# A minibinder against a Paenibacillus universal stress protein

The binder covers the edge of a β-sheet on a universal stress protein from Paenibacillus. This surface comprises the target's last strand, the helix and loop leading into it, and a neighbouring nonpolar patch beside the N-terminus. All structures and binding outcomes here are computational predictions, and none comes from an assay.

Target sequence: MAISHVLVPYDGSMHSQKALERGAALAQSLQAELEILYVDSATVDELRQPLIMTSSELEIYFDHKEDEIRRNLREMISKIPDARTVILYGSAAKGIVEYAQQSQPDLIVMGSRGLSTMSEMVLGSVSRYVTQRAQAPVMIIK

Starting binder, 64 residues: MPDEHTVQVTFPFPAKDPGGDEPRYAIHVPARYDPREESEAEALARAREIYLELVRQAGLEPAN

Modelled complex:
């Protein structure tokens, strides 16, 4: 078994930045493909309000959102050669699991939340959902 | 598959020694199995083998 495809879910948080740094270093060391999966849940929340838009207005709206997201990611991505970036909209937890089922990564690298005061490990809801349902191994970075 | 079971094995973070500024890892390994052909114990052993191979390729120290 060879690690040739590393998937890193990323949402811009400090936890996801740490995971991306480690996943990128690992992929480079193994000469594996690095795929960054950016999941934007904020756009879905914006569209929950009653909206009256034509289909062409919706298309322009999402094109602008994608440009904004890629612009915000450009500085981070420029530091990671040969990374492929995929943008998903909607639920991060379900989106990550569904994307991984289709793309079949060898390893998912994700961040976690901080530790509790009782030495118990506390995972965020997304990380917990993914570790419970993903078909690929999941490495959690602290 | 409706007849398959899954065990989820979590391999804990490595000990701090030799610790440094290196981040800590925990690795969760799913192992799906058909209980008609493989026991839970066999699936857990297979998950451990997957873990050891991942650690070897990643250049990490295995947890015991």
């Amino acid at each position: 078994m060879a690690i040739s495809h590393v998937l890193v879910p990323y949402d811009g948080s400090m936890h996801s930045q740490k995971a991306l740094e480690r996943g990128a270093a690992l992929a480079q060391s193994l000469q594996a493909e690095l795929e960054i999966l950016y999941v934007d849940s904020a756009t879905v929340d914006e569209l929950r309000q009653p909206l009256i838009m034509t289909s062409s207005e919706l298309e322009i709206y999402f094109d602008h959102k994608e440009d904004e997201i890629r612009r915000n990611l450009r500085e981070m991505i420029s530091k990671i050669p040969d990374a492929r970036t995929v943008i998903l909209y909607g639920s991060a937890a379900k989106g990550i699991v569904e994307y991984a089922q289709q793309s079949q990564p060898d390893l998912i690298v994700m961040g976690s939340r901080g530790l509790s005061t009782m030495s118990e490990m506390v995972l965020g809801s997304v990380s917990r959902y993914v570790t419970q349902r993903a078909q690929a191994p999941v490495m959690i970075i602290k | 598959m409706p007849d398959e079971h899954t065990v989820q094995v979590t391999f804990p973070f490595p000990a701090k020694d030799p610790g440094g500024d290196e981040p800590r890892y925990a690795i969760h390994v799913p192992a799906r199995y058909d209980p008609r052909e493989e026991s839970e114990a066999e699936a857990l052993a297979r998950a451990r083998e997957i873990y050891l191979e991942l650690v070897r390729q990643a250049g990490l120290e295995p947890a015991n």

At the start, the binder's second strand pairs with the target's edge: Arg24, Ala26 and His28 make backbone hydrogen bonds with target Lys142, Ile140 and Val138, respectively. The binder's helix lies against the target's N-terminus. Each round makes substitutions in the template, the best design so far, and is compared with it.

## Round 1: Ile50→Leu

Ile50→Leu leaves predicted binding essentially unchanged. In the binder's helix, isoleucine only grazes target Met1 and Pro137, while leucine rests against Met1. Either isomer seems to suit this peripheral spot, and the template keeps Ile50.

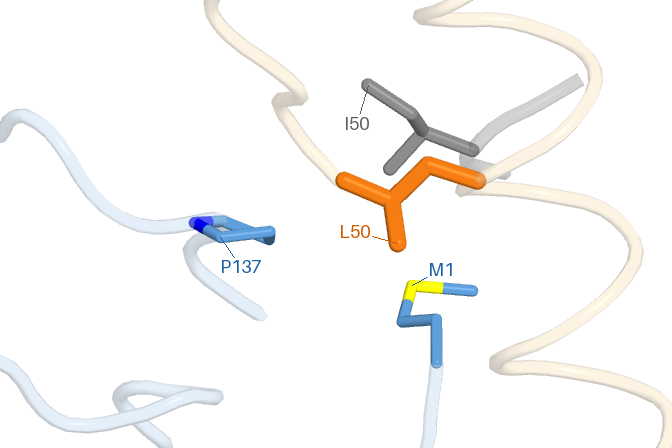
Ile50→Leu near target Met1 and Pro137, with the old side chain gray, the new one orange and target residues blue. Dashes in these pictures mark polar contacts in a single prediction; some don't hold up in repeat predictions, and the text doesn't count them.

## Round 2: Leu54→Trp

Leu54→Trp is predicted to diminish binding. Leucine reaches from the binder's helix to target Met1, Ile3 and Pro137. The tryptophan variant cannot be placed reliably, so its contacts are unknown, but the indole may be too bulky for this nonpolar patch. Leu54 stays.

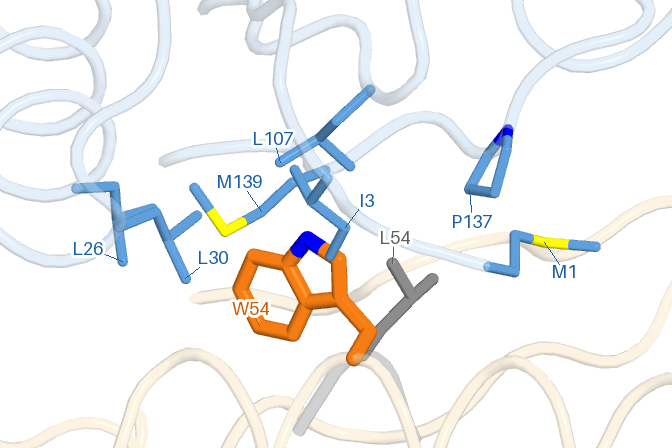
Leu54→Trp among target Met1, Ile3, Leu107, Pro137 and Met139.

## Round 3: Ala26→Arg/Arg32→Lys

With Ala26→Arg/Arg32→Lys, the modelled interaction gets weaker. Both positions lie on the binder's second strand, where Ala26 pairs with target Ile140 and Arg32 leans on target Gln135. The variant has no dependable docked arrangement, and neither substitution can be singled out. Both are dropped.

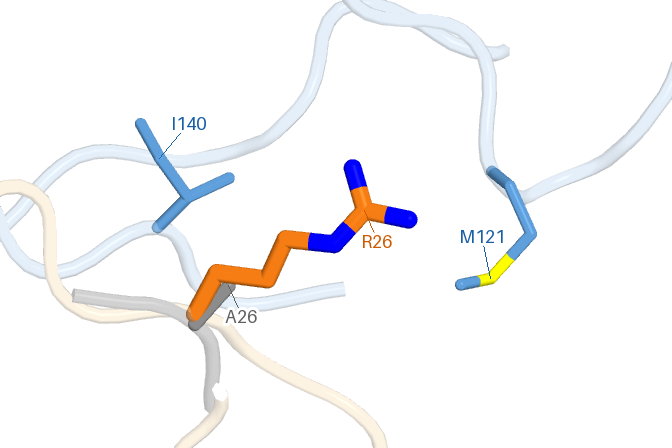
Ala26→Arg beside target Met121 and Ile140.

## Round 4: Leu54→Val/Leu60→Thr

Leu54→Val/Leu60→Thr is predicted to diminish binding sharply. Leu54 sits on the target's N-terminal patch, whereas Leu60, in the loop after the binder's helix, only brushes target Met139. Valine's shorter reach could be responsible, but the placement is uncertain and the two effects are inseparable. The template is unchanged.

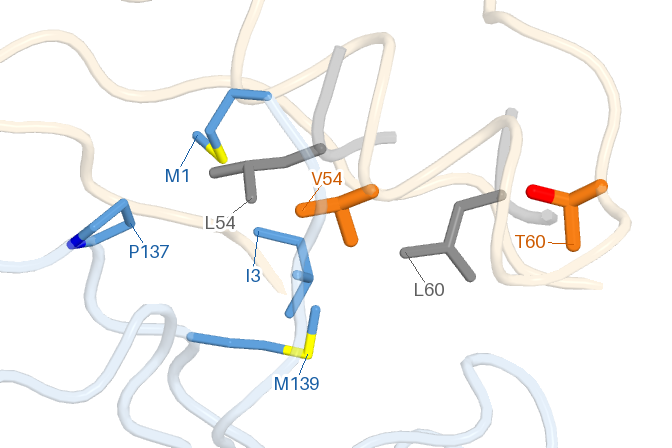
Leu54→Val/Leu60→Thr with target Met1, Ile3, Pro137 and Met139.

## Round 5: His28→Phe/Leu44→Glu

His28→Phe/Leu44→Glu is predicted to boost binding. On the pairing strand, histidine lies against target Thr131. Phenylalanine keeps that contact and the backbone bond to Val138, and also reaches target Met121 and Ile140, nonpolar neighbours that should suit its ring. Binder helix position 44 makes no lasting target contact as either residue. Phe28 is the likelier contributor, though it is not tested alone, and both substitutions enter the template.

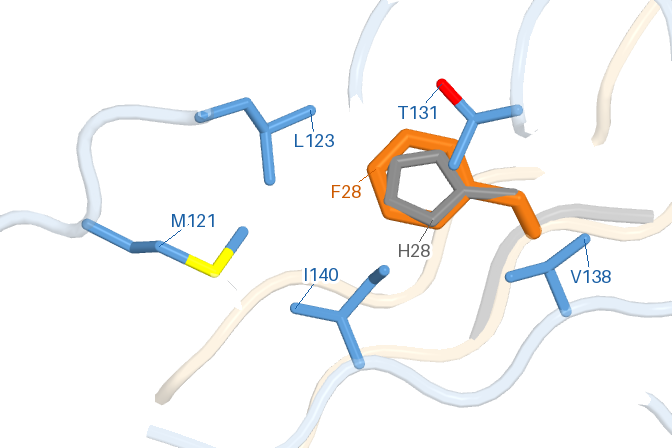
His28→Phe with target Met121, Leu123, Thr131, Val138 and Ile140.

## Round 6: Phe28→Asp

The modelled interaction becomes much weaker with Phe28→Asp. The ring that covers target Met121, Thr131 and Ile140 is gone, and no trustworthy pose emerges. A short carboxylate would cover little of this surface and be costly to bury there. Phe28 remains.

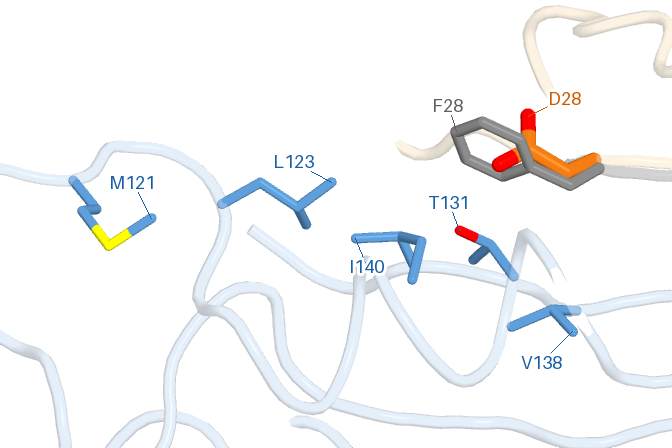
Phe28→Asp with target Met121, Leu123, Thr131, Val138 and Ile140.

## Round 7: Met1→Pro/Gln8→His

Met1→Pro/Gln8→His strengthens the modelled interaction. Gln8, on the binder's first strand, hydrogen-bonds to the backbone of target Thr131. Histidine bonds to the backbone of Gln132 instead and also rests against that residue, so its ring may fit the end of the target's helix better. The binder's first residue has no steady contact before or after, but a contribution from it cannot be excluded. Both are carried forward.

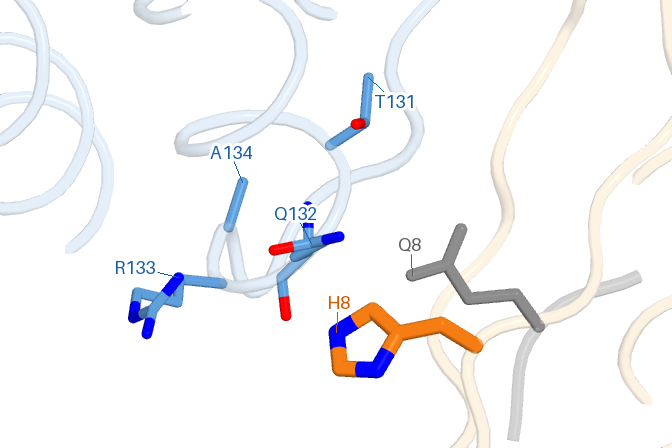
Gln8→His beside target Thr131, Gln132, Arg133 and Ala134.

## Round 8: Phe28→Gln/Leu54→Val

Phe28→Gln/Leu54→Val is predicted to diminish binding. In this template, Phe28 touches target Thr131 and Ile140. Glutamine keeps the strand pairing and adds a hydrogen bond to Thr131, but loses Ile140. Valine retains target Ile3 and meets Leu107 while giving up Met1 and Pro137. The new polar bond apparently fails to repay the lost nonpolar cover, and the pair is set aside.

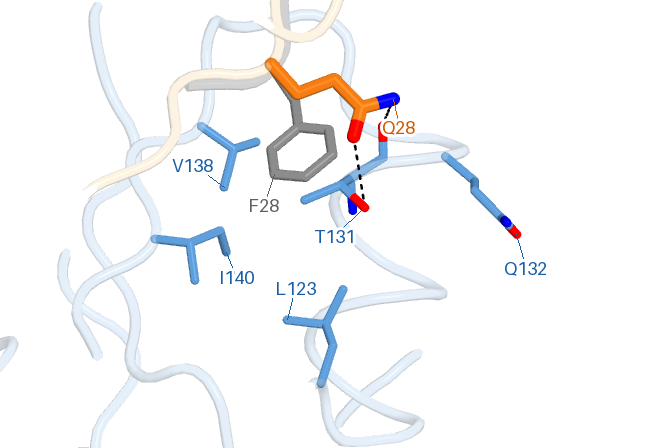
Phe28→Gln near target Leu123, Thr131, Gln132, Val138 and Ile140.

## Round 9: Phe28→Ser/Leu60→Tyr

After Phe28→Ser/Leu60→Tyr, the modelled interaction is far weaker. Serine still pairs with target Val138 and bonds to the Thr131 backbone, but no longer reaches Ile140. Tyr60 loses leucine's faint contacts with target Arg22 and Met139, while binder Pro23 settles against Arg22. The result fits a preference for a large nonpolar residue at 28, although Tyr60 may share the cost. Neither is kept.

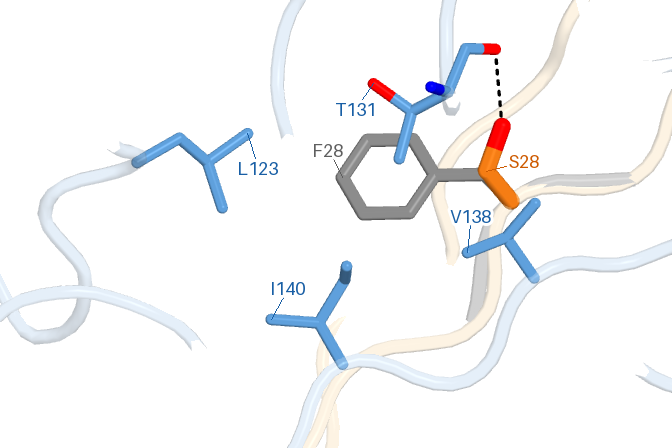
Phe28→Ser with target Leu123, Thr131, Val138 and Ile140.

## Round 10: Pro12→Glu

Predicted binding diminishes with Pro12→Glu. Neither residue at this position in the binder's first strand makes steady contact with the target, so the contacts offer no explanation. Proline may help hold the local backbone shape, and it stays.

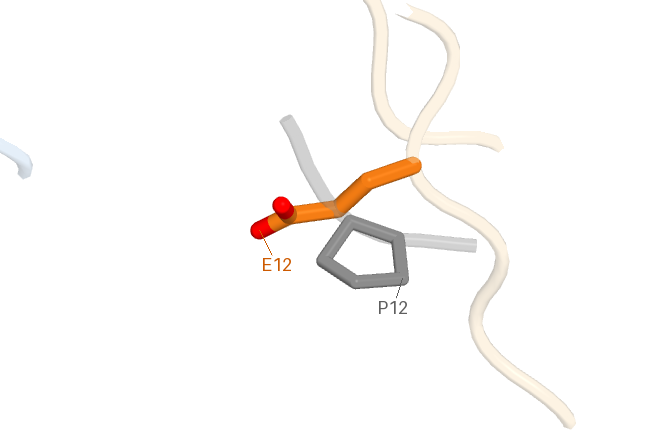
Pro12→Glu, with the old binder overlaid on the new pose and no target residue near enough to draw.

## Round 11: Phe13→Tyr/Ala26→Glu

Phe13→Tyr/Ala26→Glu weakens the modelled interaction. From the binder's first strand, Phe13 lies against target Ile140 and Lys142, contacts that tyrosine does not sustain. Glu26 preserves the backbone pairing with Ile140 and gains a salt bridge to Lys142. An exposed ion pair may be worth less than the lost ring packing, though the effects are not separated. The template stands.

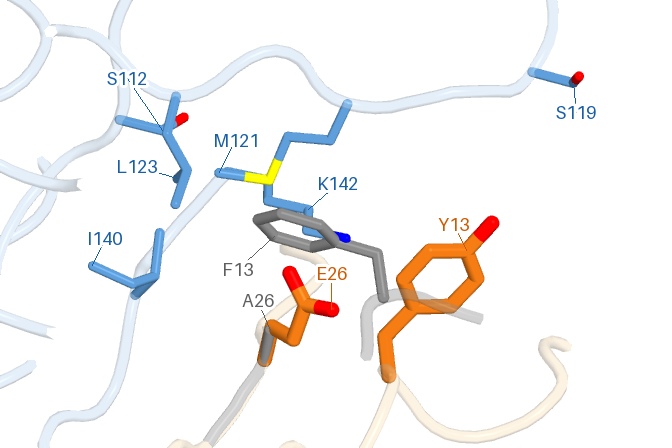
Phe13→Tyr/Ala26→Glu near target Met121, Leu123, Ile140 and Lys142.

## Round 12: Phe13→Trp

Phe13→Trp alone is predicted to diminish binding. The larger ring leaves target Ile140 and Lys142 for Met139. Elsewhere, binder Asp17 forms a salt bridge with target Arg22, and binder Ile27 and Gln57 meet target Pro137 and Ala2. Despite these additions, phenylalanine seems the better fit, perhaps because both larger aromatics lose its original seat. Phe13 is retained.

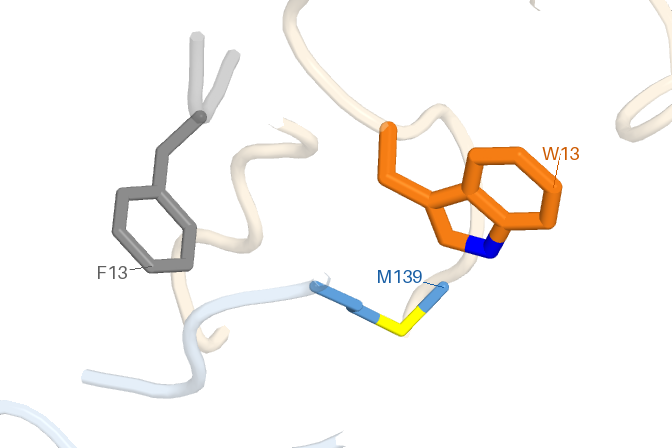
Phe13→Trp beside target Met139, with the old binder overlaid on the new pose.

## Round 13: Pro23→Glu/Arg24→Tyr

The modelled interaction gets weaker with Pro23→Glu/Arg24→Tyr. Pro23, in the loop before the pairing strand, has no steady contact in this template, and glutamate only skims target Lys142. Tyr24 grazes Ile140 and Lys142 but lacks arginine's backbone bond to Lys142. Binder Tyr25 and Gln57 gain contacts with target Lys142 and Ala2, yet fraying at this end of the strand pair may outweigh them. Both substitutions are discarded.

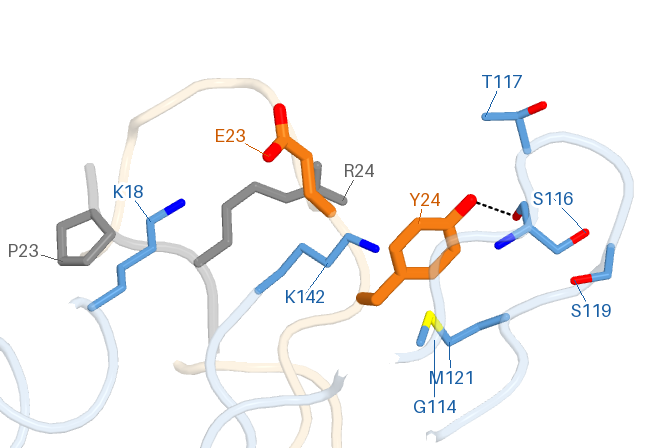
Pro23→Glu/Arg24→Tyr near target Lys18, Met121 and Lys142, with the old binder overlaid on the new pose.

## Round 14: Pro30→Gln/Ala58→Val

Pro30→Gln/Ala58→Val is predicted to diminish binding greatly. On the binder's second strand, proline nestles against target loop residues Gln135 and Ala136, whereas glutamine makes only glancing contact from Gln132 to Gln135. In the binder's helix, valine firms up alanine's slight contact with target Leu26. Losing the compact proline ring is a plausible cause, but valine could also disturb the helix's seating. Neither is adopted.

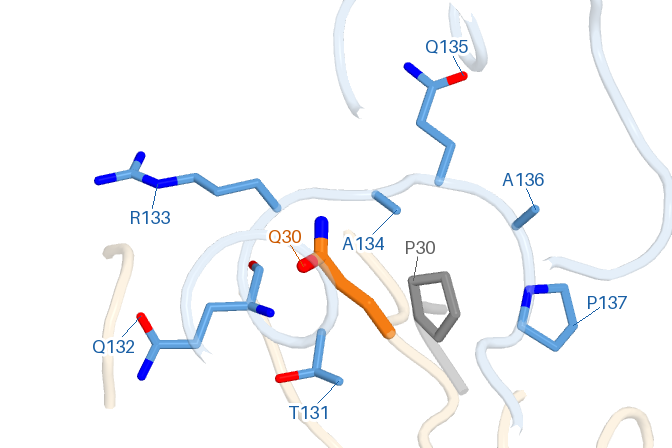
Pro30→Gln along the target segment from Thr131 to Pro137.

## Round 15: Leu54→Glu

With Leu54→Glu, the modelled interaction is much weaker. The variant finds no reliable position on the target. Leucine's partners, target Met1, Ile3 and Pro137, have nonpolar side chains that would do little to stabilize a buried negative charge. Leu54 stays.

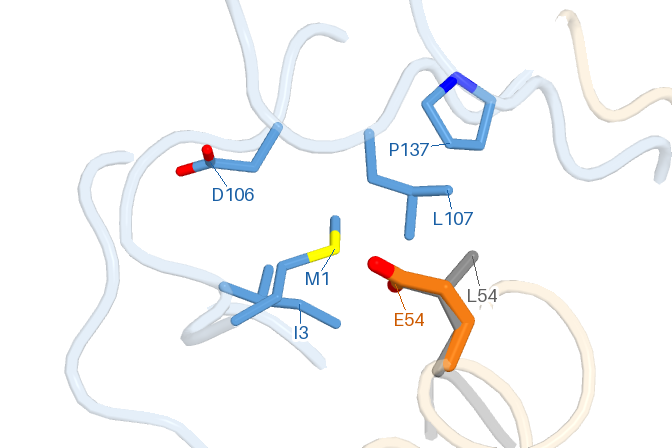
Leu54→Glu, overlaid on the earlier design's pose, near target Met1, Ile3, Asp106, Leu107 and Pro137.

## Round 16: Arg24→Lys/Leu54→Phe

A steep fall in predicted binding follows Arg24→Lys/Leu54→Phe. Lysine preserves the positive charge and the backbone bond to target Lys142. Phenylalanine keeps target Ile3 but trades Met1 and Pro137 for Leu26, Leu107 and Met139. Together with the tryptophan result, this suggests that shape matters at 54 as well as hydrophobicity, although Lys24 is not tested separately. The pair is dropped.

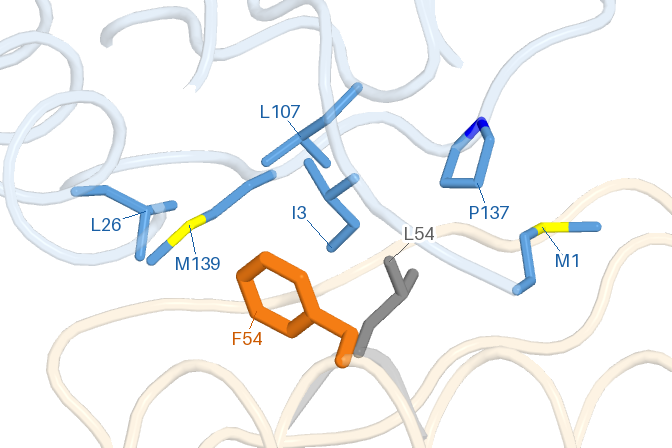
Leu54→Phe among target Met1, Ile3, Leu26, Leu107, Pro137 and Met139.

## Round 17: Tyr25→Val/Ala26→Tyr

Tyr25→Val/Ala26→Tyr is predicted to diminish binding. On the pairing strand, valine touches target Met139 and Ile141 just as tyrosine does. Tyr26 keeps its backbone bond and adds target Met121 and Lys142, while binder Phe13, Ile27 and Gln57 gain target Met139, Pro137 and Ala2, respectively. These contacts do not account for the decline. Tyr25 and Ala26 remain.

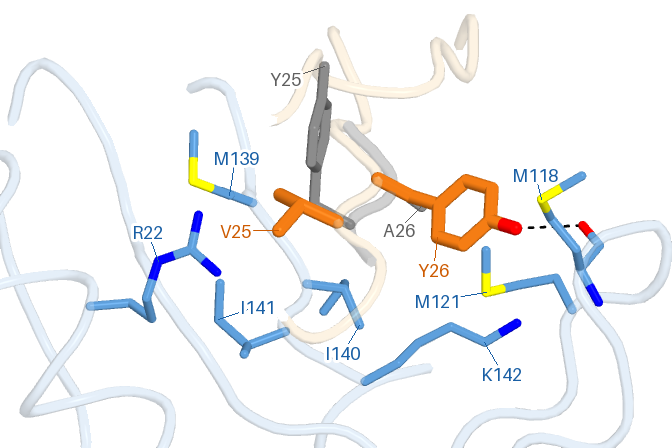
Tyr25→Val/Ala26→Tyr with target Arg22, Met121 and Met139 through Lys142.

## Round 18: Val9→Arg

Val9→Arg is predicted to boost binding substantially. Neither side chain has a steady target contact from this position on the binder's first strand. Its neighbours change, however: Thr10 gains a hydrogen bond to the backbone of target Thr131, and His8 stops resting on target Gln132. The effect may be indirect, through a shift of the strand, but the contacts leave its size unexplained. Arg9 joins the template.

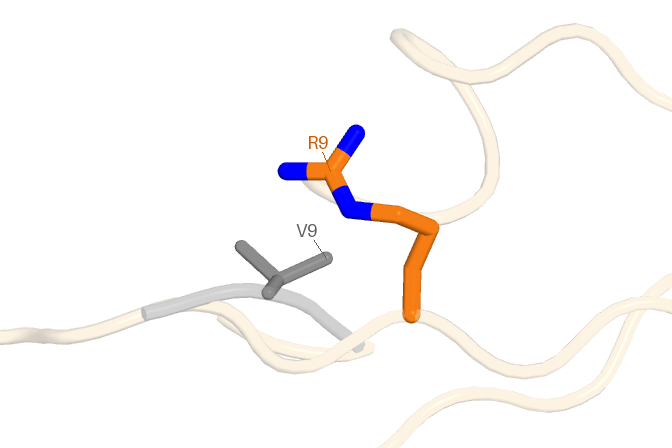
Val9→Arg, with the old binder overlaid on the new pose and no target residue near enough to draw.

## Round 19: Leu60→Gly

The modelled interaction is about as strong with Leu60→Gly. Leucine's marginal contacts with target Arg22 and Met139 disappear, and binder Asp17 forms a salt bridge with Arg22. Either this loop side chain contributes little or the salt bridge offsets its loss. The template keeps Leu60.

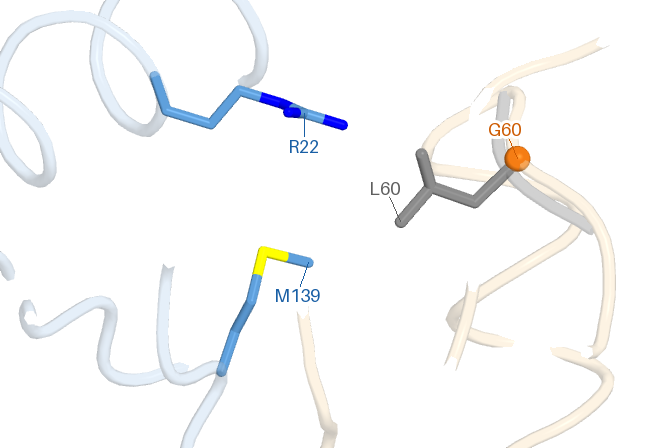
Leu60→Gly near target Arg22 and Met139.

## The final design

The best design is the one from round 18, carrying Met1→Pro/Gln8→His/Val9→Arg/His28→Phe/Leu44→Glu. Its predicted binding is far stronger than that of the starting binder, and its interface is modelled with confidence.

Final sequence: PPDEHTVHRTFPFPAKDPGGDEPRYAIFVPARYDPREESEAEAEARAREIYLELVRQAGLEPAN

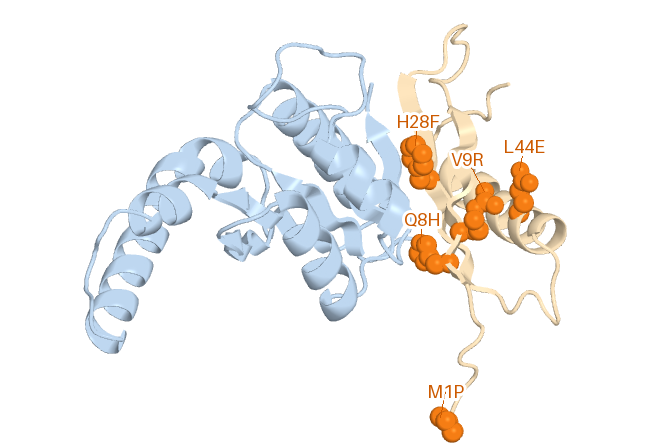
The whole final complex, with the target pale blue, the binder pale orange and side chains that differ from the start as orange spheres.

## What this target wants from a binder

The predictions favor a strand that extends the target's sheet, with binder positions 24, 26 and 28 bonded to the backbone of target Lys142, Ile140 and Val138. Nonpolar side chains flank this pairing: Tyr25 against target Arg22, Met139 and Ile141, Ile27 against Met139, and compact Pro30 against the Gln135–Pro137 loop. Position 28 does best with phenylalanine covering target Thr131 and Ile140. Alanine suffices at 26, though its larger replacements are tried only in pairs.

On the binder's helix, the models prefer leucine at 54, against target Ile3 and Pro137, beside Gln57, whose amide bonds to the target's N-terminal backbone. On the first strand they favor Pro12, Phe13 and Arg9, the last apparently acting indirectly as Thr10 bonds to target Thr131.

The predictions argue against polar or charged residues at 28, against charge, aromatic bulk and probably shorter side chains at 54, and against larger rings at 13. Added salt bridges or extra packing do not reliably improve predicted binding, especially when the strand pairing or a well-fitted nonpolar contact is lost in exchange.